Mutating a nanobody against an Mrr domain protein

The surface this nanobody covers is made of helices, a stretch of strand and nearby loops, mixing charged and hydrophobic side chains. It belongs to a type IV restriction endonuclease Mrr domain-containing protein from Thermoprotei.

Target: MKEKSSSLNFLEMMLTVNRFQLLSALKKLDGIEVMEDSVKVDNRVKLVISALKIGINPKTISKYLDWKEFEDEVARIFEEAGFIIAKNFRTNEPKRTETDIIALKEGIVLAIDCKHWDLSKSIASSYKNAALKHVERVAKLIESEKFMKWLVKWETKRDILVVPVLITLSSRPGGFINGVISVPISYISNFAQNMDVWIDQAGQFNVEIKRVTISKLPRP

Starting nanobody: EVQLVESGGGVVQPGGSLRLSCAASGSTFSGLYMAWYRQAPGKQRELVALISSLGNTYSADSVKGRFTISRVNAKDTVYLQMNSLRPEDTALYYCYMDEGRNSDGPEYWGQGTLVTVSS

Predicted structure:
């Protein structure tokens, strides 16, 4: 899995399969390029996502996921969907915080935390704690002058919604849970392209959406 | 160090067109967000249009449908095509760029190019 390409002959030997079996399995995956005698990994995160979609165990896959590479791919997916992105957004006031990804589109800010859970030790209380911490993080984020200066740089609307979002490896739990929108990694593209539908419903399910008005900050 | 040089400003009649250019130097052009801001006399500087590192564009409502931002990475250049110009578009236009995804990265401003729309 650390190699960028592998010989098909080598994989046949290591996996004890014939060429038909190997090619059939590879056709189900994304983020790879199958060549005449080899396979090349083009995008490890896409490979992981496609493997999750065909039912490969998240616990097995999580150990091959580079979380910086994952955050980069999540940011790219939102940027392709038309969002303005800031990664690893750090503030010092009112308190020090770091938000993994801030994504802005059409007067909506998604404050995104990417959770890298060890699913072998996953419990419901750990998920709830992560959500509560993220709600608190968003509350601090919207009070920072750094965030407001960033927001006025790119946004022309005066009324902004700031929505807490968790991205998880597991398909459970997903939806509107514990004050956040929880999005499994396999649904990120769908969420990014259909955000308006999710936001329209989020208030009914007690998502901690914050409202910000940009009437008092000067343009840069 | 990146340096931005604007050009293409001038005097034009209402309904006319201008094309602003911003040439970037001193760094690889990829991965940067670029924008055009403008400042009319007595007003605050405002965002006109932006283009992301992936080529997604946005325009302010006041210029939507009339102004188009584009980039040509092979020429290290970003453009603002301004059509159907109005007197209220009269302003000093600034090219802006930063590292987009890196909110702590440097911000680069051009010197500005003047656009005057008068009958």
């Amino acid at each position: 899995m650390k190699e960028k390409s592998s010989s098909l002959n080598f994989l046949e030997m290591m996996l004890t399969v014939n060429r038909f079996q190997l090619l059939s399995a590879l056709k189900k995956l994304d983020g790879i390029e199958v060549m005449e005698d080899s396979v090349k990994v083009d995008n490890r995160v896409k490979l992981v996502i496609s493997a999750l979609k065909i039912g490969i165990n998240p616990k097995t896959i999580s150990k091959y996921l580079d979380w910086k590479e994952f955050e980069d791919e999540v940011a790219r997916i939102f940027e392709e969907a038309g969002f303005i992105i800031a990664k690893n957004f750090r503030t010092n006031e009112p308190k020090r915080t770091e938000t993994d990804i801030i994504a802005l589109k059409e007067g909506i800010v998604l404050a995104i935390d990417c959770k890298h859970w060890d699913l072998s030790k996953s419990i419901a209380s750990s998920y709830k704690n992560a959500a509560l911490k993220h709600v608190e993080r968003v509350a601090k984020l919207i009070e920072s002058e750094k965030f407001m200066k960033w927001l006025v740089k790119w946004e022309t609307k005066r009324d902004i919604l700031v929505v807490p979002v968790l991205i998880t490896l597991s398909s459970r739990p997903g939806g509107f849970i514990n004050g956040v929108i929880s999005v499994p990694i396999s649904y990120i593209s769908n969420f990014a392209q259909n955000m308006d539908v999710w936001i329209d419903q989020a208030g009914q399910f007690n998502v901690e959406i914050k409202r910000v008005t940009i009437s008092k900050l000067p343009r840069p | 160090e990146v340096q931005l040089v604007e050009s293409g400003g001038g005097v034009v009649q209402p309904g006319g067109s201008l094309r602003l250019s911003c040439a970037a130097s001193g760094s690889t052009f990829s991965g940067l967000y670029m924008a055009w801001y403008r400042q009319a006399p007595g007003k605050q500087r405002e965002l006109v249009a932006l283009i992301s590192s992936l080529g997604n564009t946005y325009s302010a409502d006041s210029v939507k449908g009339r102004f188009t931002i584009s980039r040509v990475n092979a020429k290290d250049t970003v453009y603002l095509q301004m059509n159907s110009l109005r007197p209220e578009d009269t302003a000093l236009y600034y090219c802006y760029m930063d590292e987009g995804r890196n909110s702590d990265g440097p911000e680069y401003w051009g010197q500005g190019t003047l656009v005057t729309v008068s009958s």

All structures and effects here come from computation, not experiment. Numbering runs sequentially along each chain and follows no antibody scheme. Mutations are always in the binder, and each round builds on and is compared with the reference, the best design so far.

Round 1. Glu107Tyr replaces a CDR3 residue that forms a salt bridge with target Lys153. Once it is introduced, the predicted interaction weakens sharply. No reliable pose emerges, but the lysine probably needs the negative charge that tyrosine lacks.

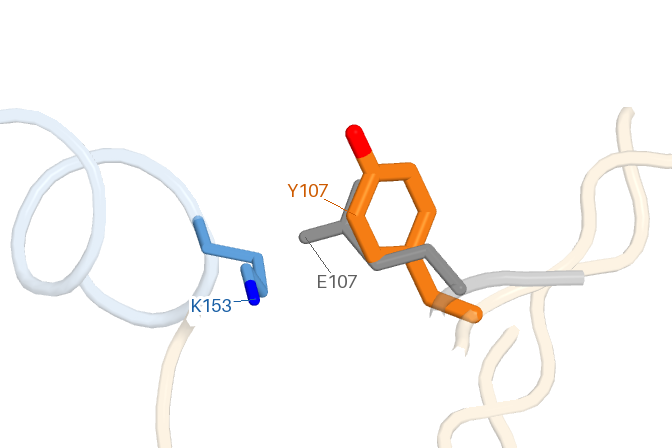
Glu107Tyr beside target Lys153, with the old side chain gray, the new one orange and the target blue. Only one of the repeated predictions is pictured each time, with dashes for its possible hydrogen bonds; the discussion ignores those that don't recur across predictions.

Round 2. Ser103Phe changes a CDR3 serine resting against target Phe89. With it in place, predicted binding is far weaker than for the reference. The complex cannot be modelled confidently, so crowding by the ring is only a guess.

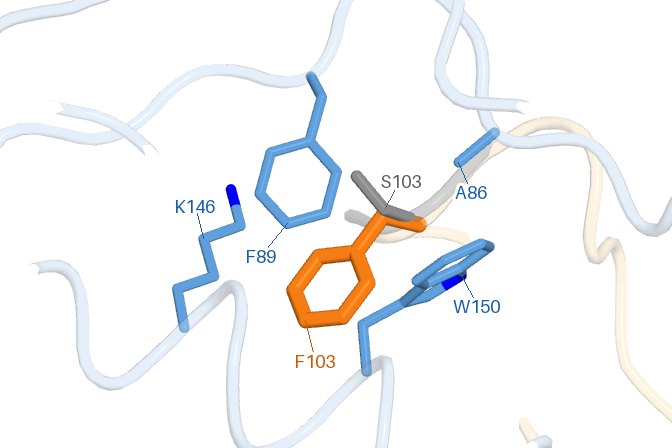
Ser103Phe with target Ala86, Phe89, Lys146 and Trp150.

Round 3. Tyr33Gln comes with Tyr96Phe. In CDR1, Tyr33 hydrogen-bonds to target Glu79 and the Ile85 backbone and lies against Glu79, Ile84 and Trp154. In CDR3, Tyr96 hydrogen-bonds to target Lys153 and touches it and Trp154. With both in the sequence, affinity is expected to be much lower. The pose is uncertain, and either the lost ring at 33 or the lost hydroxyl at 96 could be responsible.

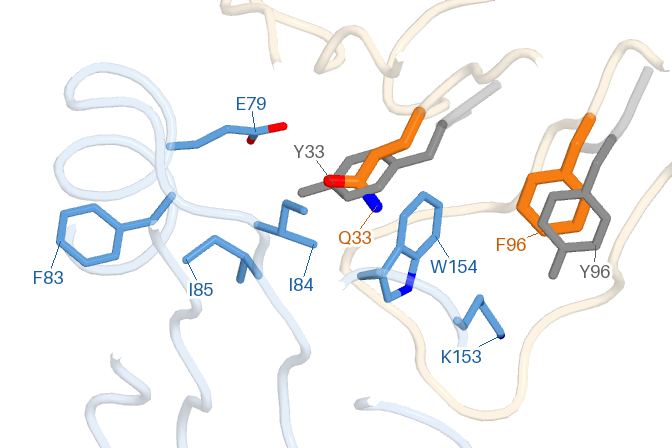
Tyr33Gln and Tyr96Phe with target Glu79, Ile84, Lys153 and Trp154.

Round 4. Asp98Leu and Ser103Thr alter CDR3, where Asp98 pairs with target Lys153 and touches Trp154, and Ser103 meets target Phe89. The predicted outcome for engagement is a large loss, with no dependable pose. Removing a partner of the lysine may matter, but the mutations cannot be separated.

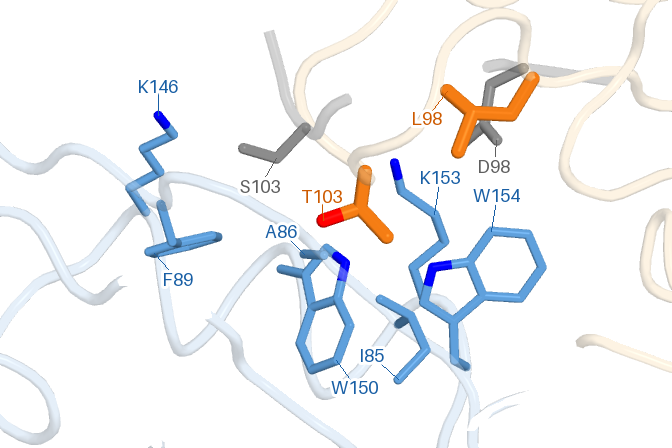
Asp98Leu and Ser103Thr, overlaid on the reference pose, with target Phe89, Lys153 and Trp154.

Round 5. Ser53Asp in CDR2 accompanies Arg101Leu in CDR3. Ser53 hydrogen-bonds to target Glu79. Arg101 forms a salt bridge with that glutamate, lies along target Ile85 and Lys87, and bonds backbone to backbone with Lys87. Once these are introduced, the modelled interaction weakens greatly. There is no trustworthy pose, though removing a positive charge and adding a negative one near Glu79 plausibly causes repulsion.

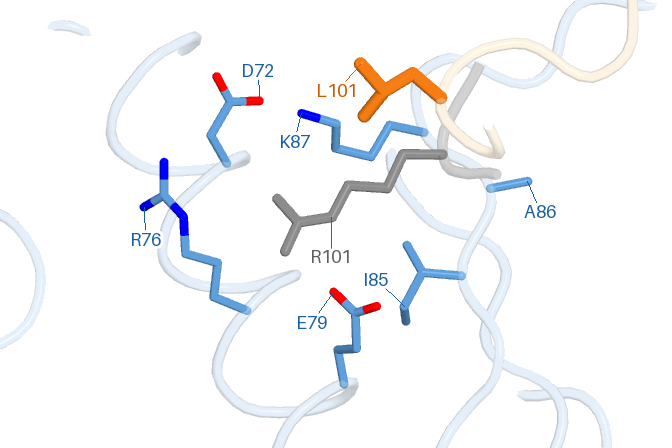
Arg101Leu with target Glu79, Ile85 and Lys87.

Round 6. Ser103Asn puts an amide on the residue touching target Phe89. With it in place, computed binding is far weaker, and the binder's placement is unresolved. Since phenylalanine also fares badly, this position may be sensitive to shape as well as polarity.

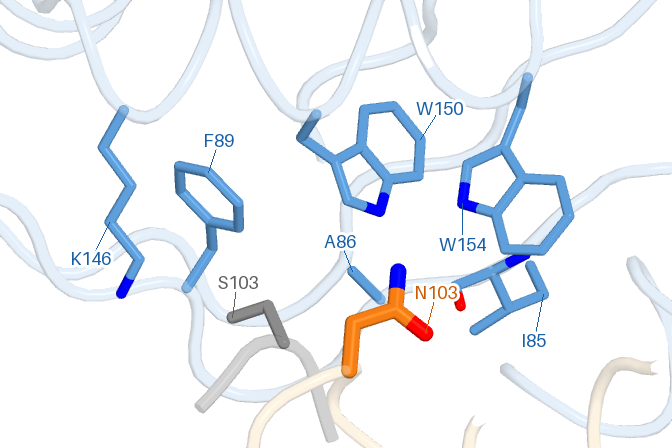
Ser103Asn, overlaid on the reference pose, with target Ala86, Phe89 and Trp150.

Round 7. Tyr58Phe is paired with Ser103Pro. In CDR2, Tyr58 hydrogen-bonds to the target's Gly82 backbone and touches Ile84, while Ser103 contacts target Phe89. With both in the sequence, predicted affinity is higher, and this becomes the reference. Phe58 now rests on target Thr156, and Pro103 on target Ala86 and Phe89. Compact, rigid proline may steady the loop, but neither mutation can claim the gain alone.

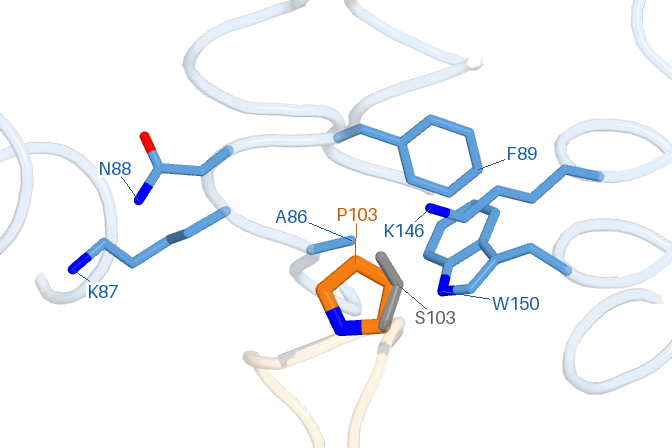
Ser103Pro with target Ala86, Lys87, Asn88 and Phe89.

Round 8. Tyr96Trp enlarges the ring that touches target Lys153 and Trp154 and whose hydroxyl bonds to the lysine. The computed outcome is a large loss, without a credible pose. Both substitutions tried here remove the hydroxyl, suggesting that it matters, though bulk could also hurt.

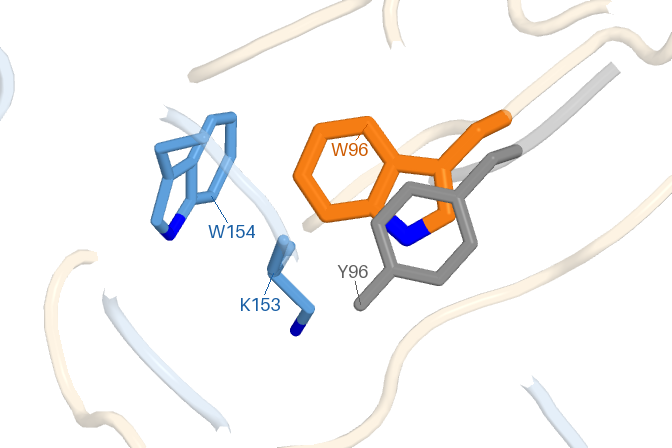
Tyr96Trp with target Lys153 and Trp154.

Round 9. Leu50Trp changes a CDR2 residue lying on target Ile84 and Trp154. Once it is introduced, the predicted interaction strengthens, and the mutation is carried forward. Trp50 keeps those contacts and adds a hydrogen bond to the Trp154 backbone. The indole probably suits this patch by combining a broad hydrophobic face with an NH donor.

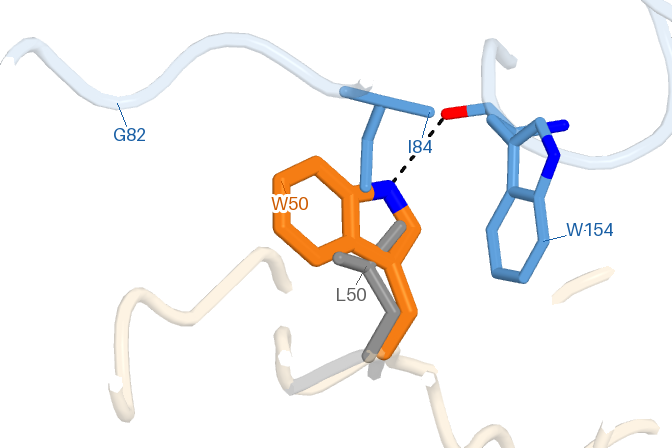
Leu50Trp with target Gly82, Ile84 and Trp154.

Round 10. Tyr33Val shrinks a residue that now hydrogen-bonds to target Glu79 and touches Glu79, Ile84 and Trp154. With it in place, predicted binding is stronger, making this the new reference. Val33 gives up Glu79 but still meets Ile84 and Trp154. Hydrophobic contact seems to be what counts here, and a smaller residue may fit better alongside the binder's Trp50.

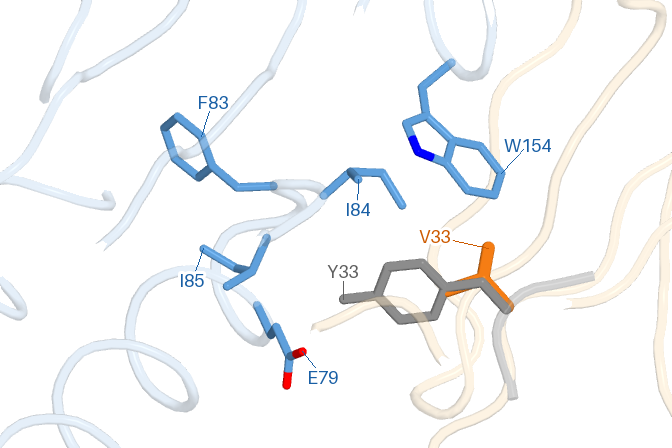
Tyr33Val with target Glu79, Ile84 and Trp154.

Round 11. Phe58Arg replaces the ring resting on target Thr156. Once it is in the sequence, affinity is expected to be lower. Arg58 forms a salt bridge with target Glu106 but leaves Thr156, and binder Arg45 trades its hydrogen bond to the target's Pro220 backbone for simple packing. The new ion pair apparently does not repay those losses.

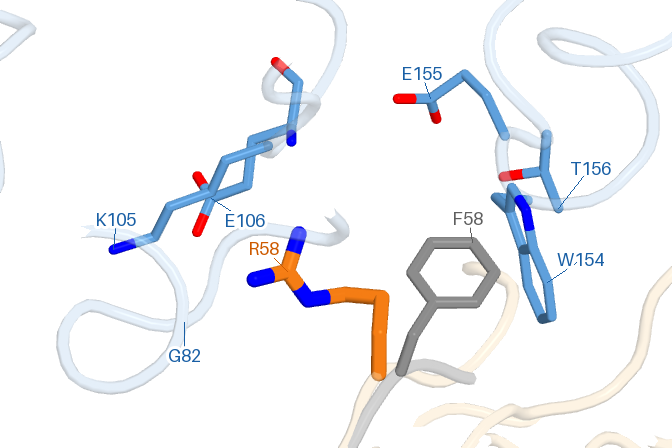
Phe58Arg with target Lys105, Glu106 and Thr156.

Round 12. Trp50Leu is combined with Asn56Ser in CDR2. Trp50 covers target Ile84 and Trp154 and bonds to the latter's backbone, while Asn56 bonds to the target's Glu79 backbone and touches Gly82. The predicted outcome is a large loss. Leu50 keeps the packing without the bond, and Ser56 keeps the bond without Gly82. Binder Arg45 also loses its bond to target Pro220, and binder Leu47 leaves target Thr156. Round 9 suggests that removing tryptophan explains at least part of this.

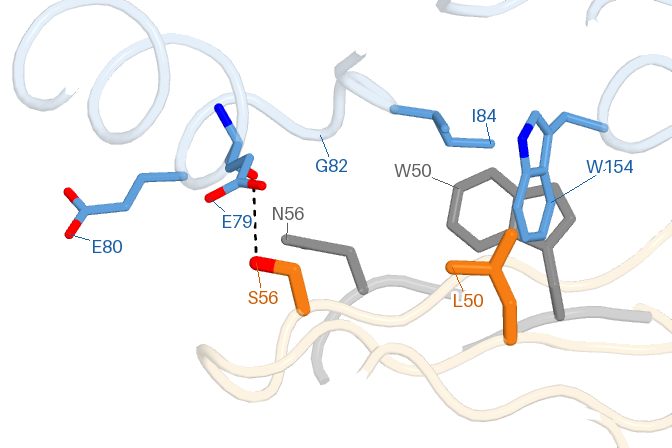
Trp50Leu and Asn56Ser with target Glu79, Gly82, Ile84 and Trp154.

Round 13. Arg101His changes the salt-bridge partner of target Glu79, which also touches target Ala75, Ile85 and Lys87, close to that lysine's like charge. Once it is introduced, the modelled interaction weakens. His101 keeps the backbone bond to Lys87 and most of the packing, but misses Ala75 and offers Glu79 only a hydrogen bond. Binder Tyr96 also loses its bond to target Lys153. Arginine's reach and charge seem worth any repulsion.

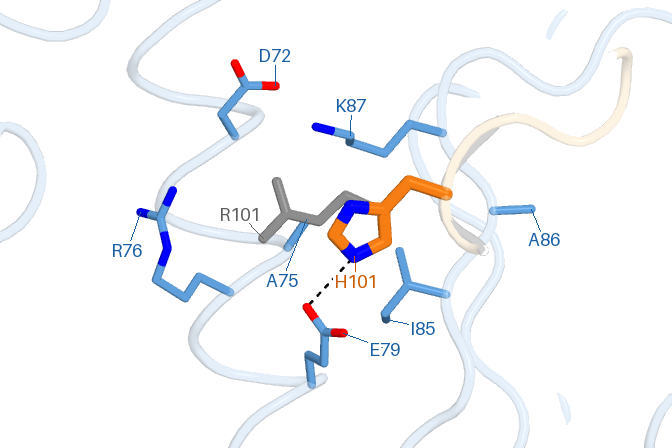
Arg101His with target Ala75, Glu79, Ile85 and Lys87.

Round 14. Ala35Ile in CDR1 comes with Trp50Tyr. Ala35 only grazes target Trp154, while Trp50 lies on target Ile84 and Trp154 and bonds to the latter's backbone. With these in place, predicted binding is far weaker. Ile35 reaches Trp154, and Tyr50 packs but makes no backbone bond. Binder Val33, Asn56 and Tyr96 lose their packing against target Ile84, Gly82 and Trp154, respectively. Crowding, the missing bond or both may be to blame.

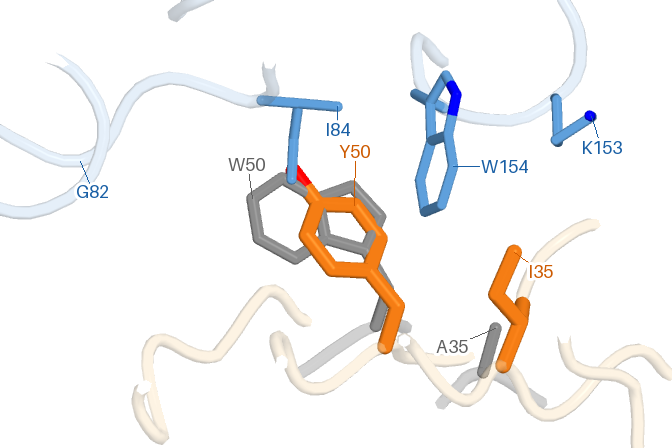
Ala35Ile and Trp50Tyr with target Ile84, Lys153 and Trp154.

Round 15. Asp104Tyr replaces the CDR3 residue that forms a salt bridge with target Lys146. Once it is in the sequence, computed affinity is lower. Tyr104 touches target Lys146 and Arg90 and bonds to the Arg90 backbone, and binder Arg101 no longer has the charge of target Lys87 close by. Even so, this basic spot seems to prefer an acid.

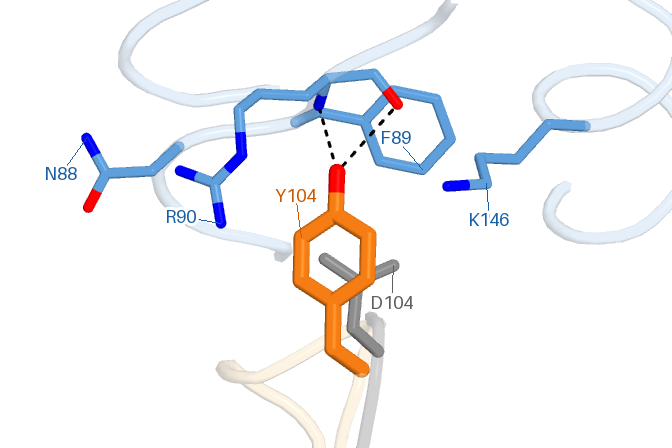
Asp104Tyr with target Phe89, Arg90 and Lys146.

Round 16. Leu54Phe changes a CDR2 residue lying against target Glu79 and Glu80. The predicted outcome is essentially no change, so the reference stays. Phe54 touches the same glutamates, while binder Tyr96 loses its bond to target Lys153. The ring probably finds little extra to grip on this acidic surface.

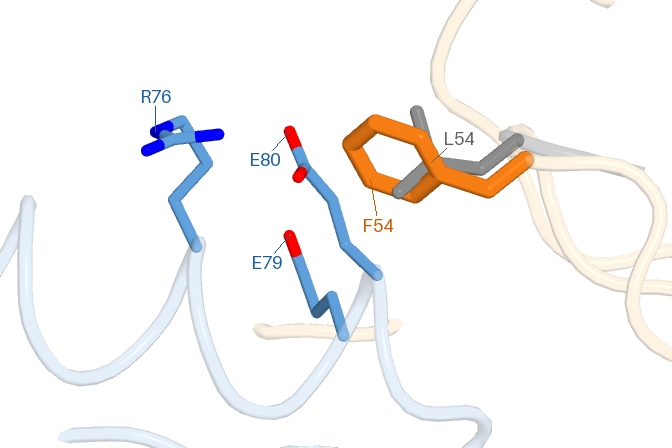
Leu54Phe with target Arg76, Glu79 and Glu80.

Round 17. Gly100Arg and Pro103Leu both sit in CDR3, where Gly100 brushes target Ile85 and Ala86, and Pro103 rests on target Ala86 and Phe89. Once they are introduced, the predicted interaction weakens greatly. Arg100 finds no lasting partner, and Leu103 shifts to target Lys146, Lys149 and Trp150. Binder Arg101 and Asn102 gain backbone hydrogen bonds, but binder Asp98 loses target Lys153 and Trp154, and binder Arg45 loses its bond to target Pro220. The loop appears to rearrange, which either mutation could cause.

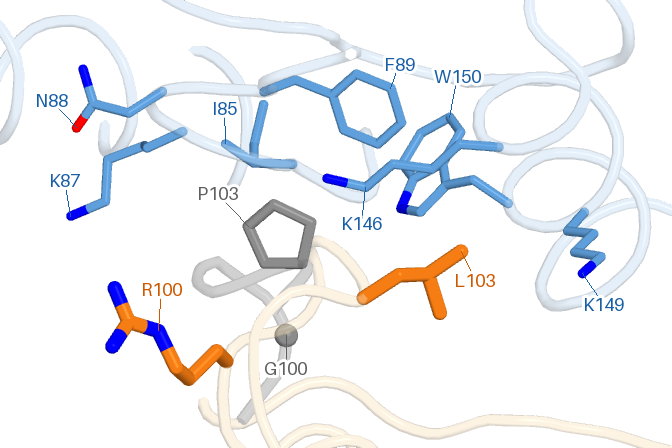
Gly100Arg and Pro103Leu with target Phe89, Lys146, Lys149 and Trp150.

The best design overall is the one from round 10, carrying Tyr33Val, Leu50Trp, Tyr58Phe and Ser103Pro. Its interface is modelled confidently, and its predicted binding is far stronger than that of the starting nanobody.

Final nanobody: EVQLVESGGGVVQPGGSLRLSCAASGSTFSGLVMAWYRQAPGKQRELVAWISSLGNTFSADSVKGRFTISRVNAKDTVYLQMNSLRPEDTALYYCYMDEGRNPDGPEYWGQGTLVTVSS

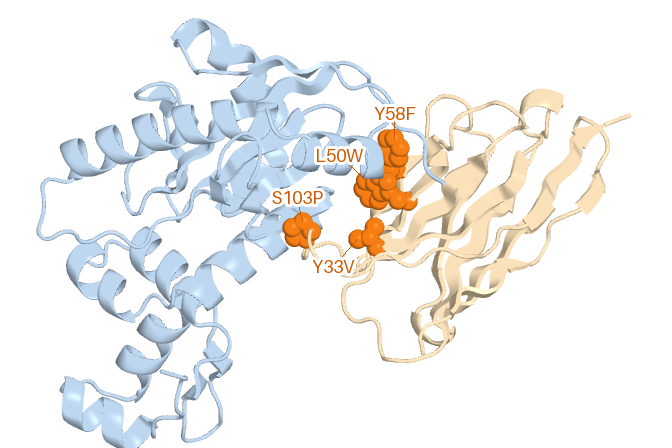
The final complex, with the target pale blue, the binder pale orange and side chains that differ from the start as orange spheres.

For this target, the predictions favor hydrophobic cover over its Ile84 and Trp154, supplied by a small valine at binder position 33 and a tryptophan at 50 that also bonds to the backbone. Around that patch they favor complementary partners: binder Asp98, Glu107 and Tyr96 for target Lys153, binder Asp104 for target Lys146, and binder Arg101 for target Glu79. Binder Phe58 and Pro103 are favored as a pair, while position 54 accepts leucine or phenylalanine. They argue against giving up those salt bridges, putting arginine at 58 or tryptophan at 96, and placing phenylalanine or asparagine at 103.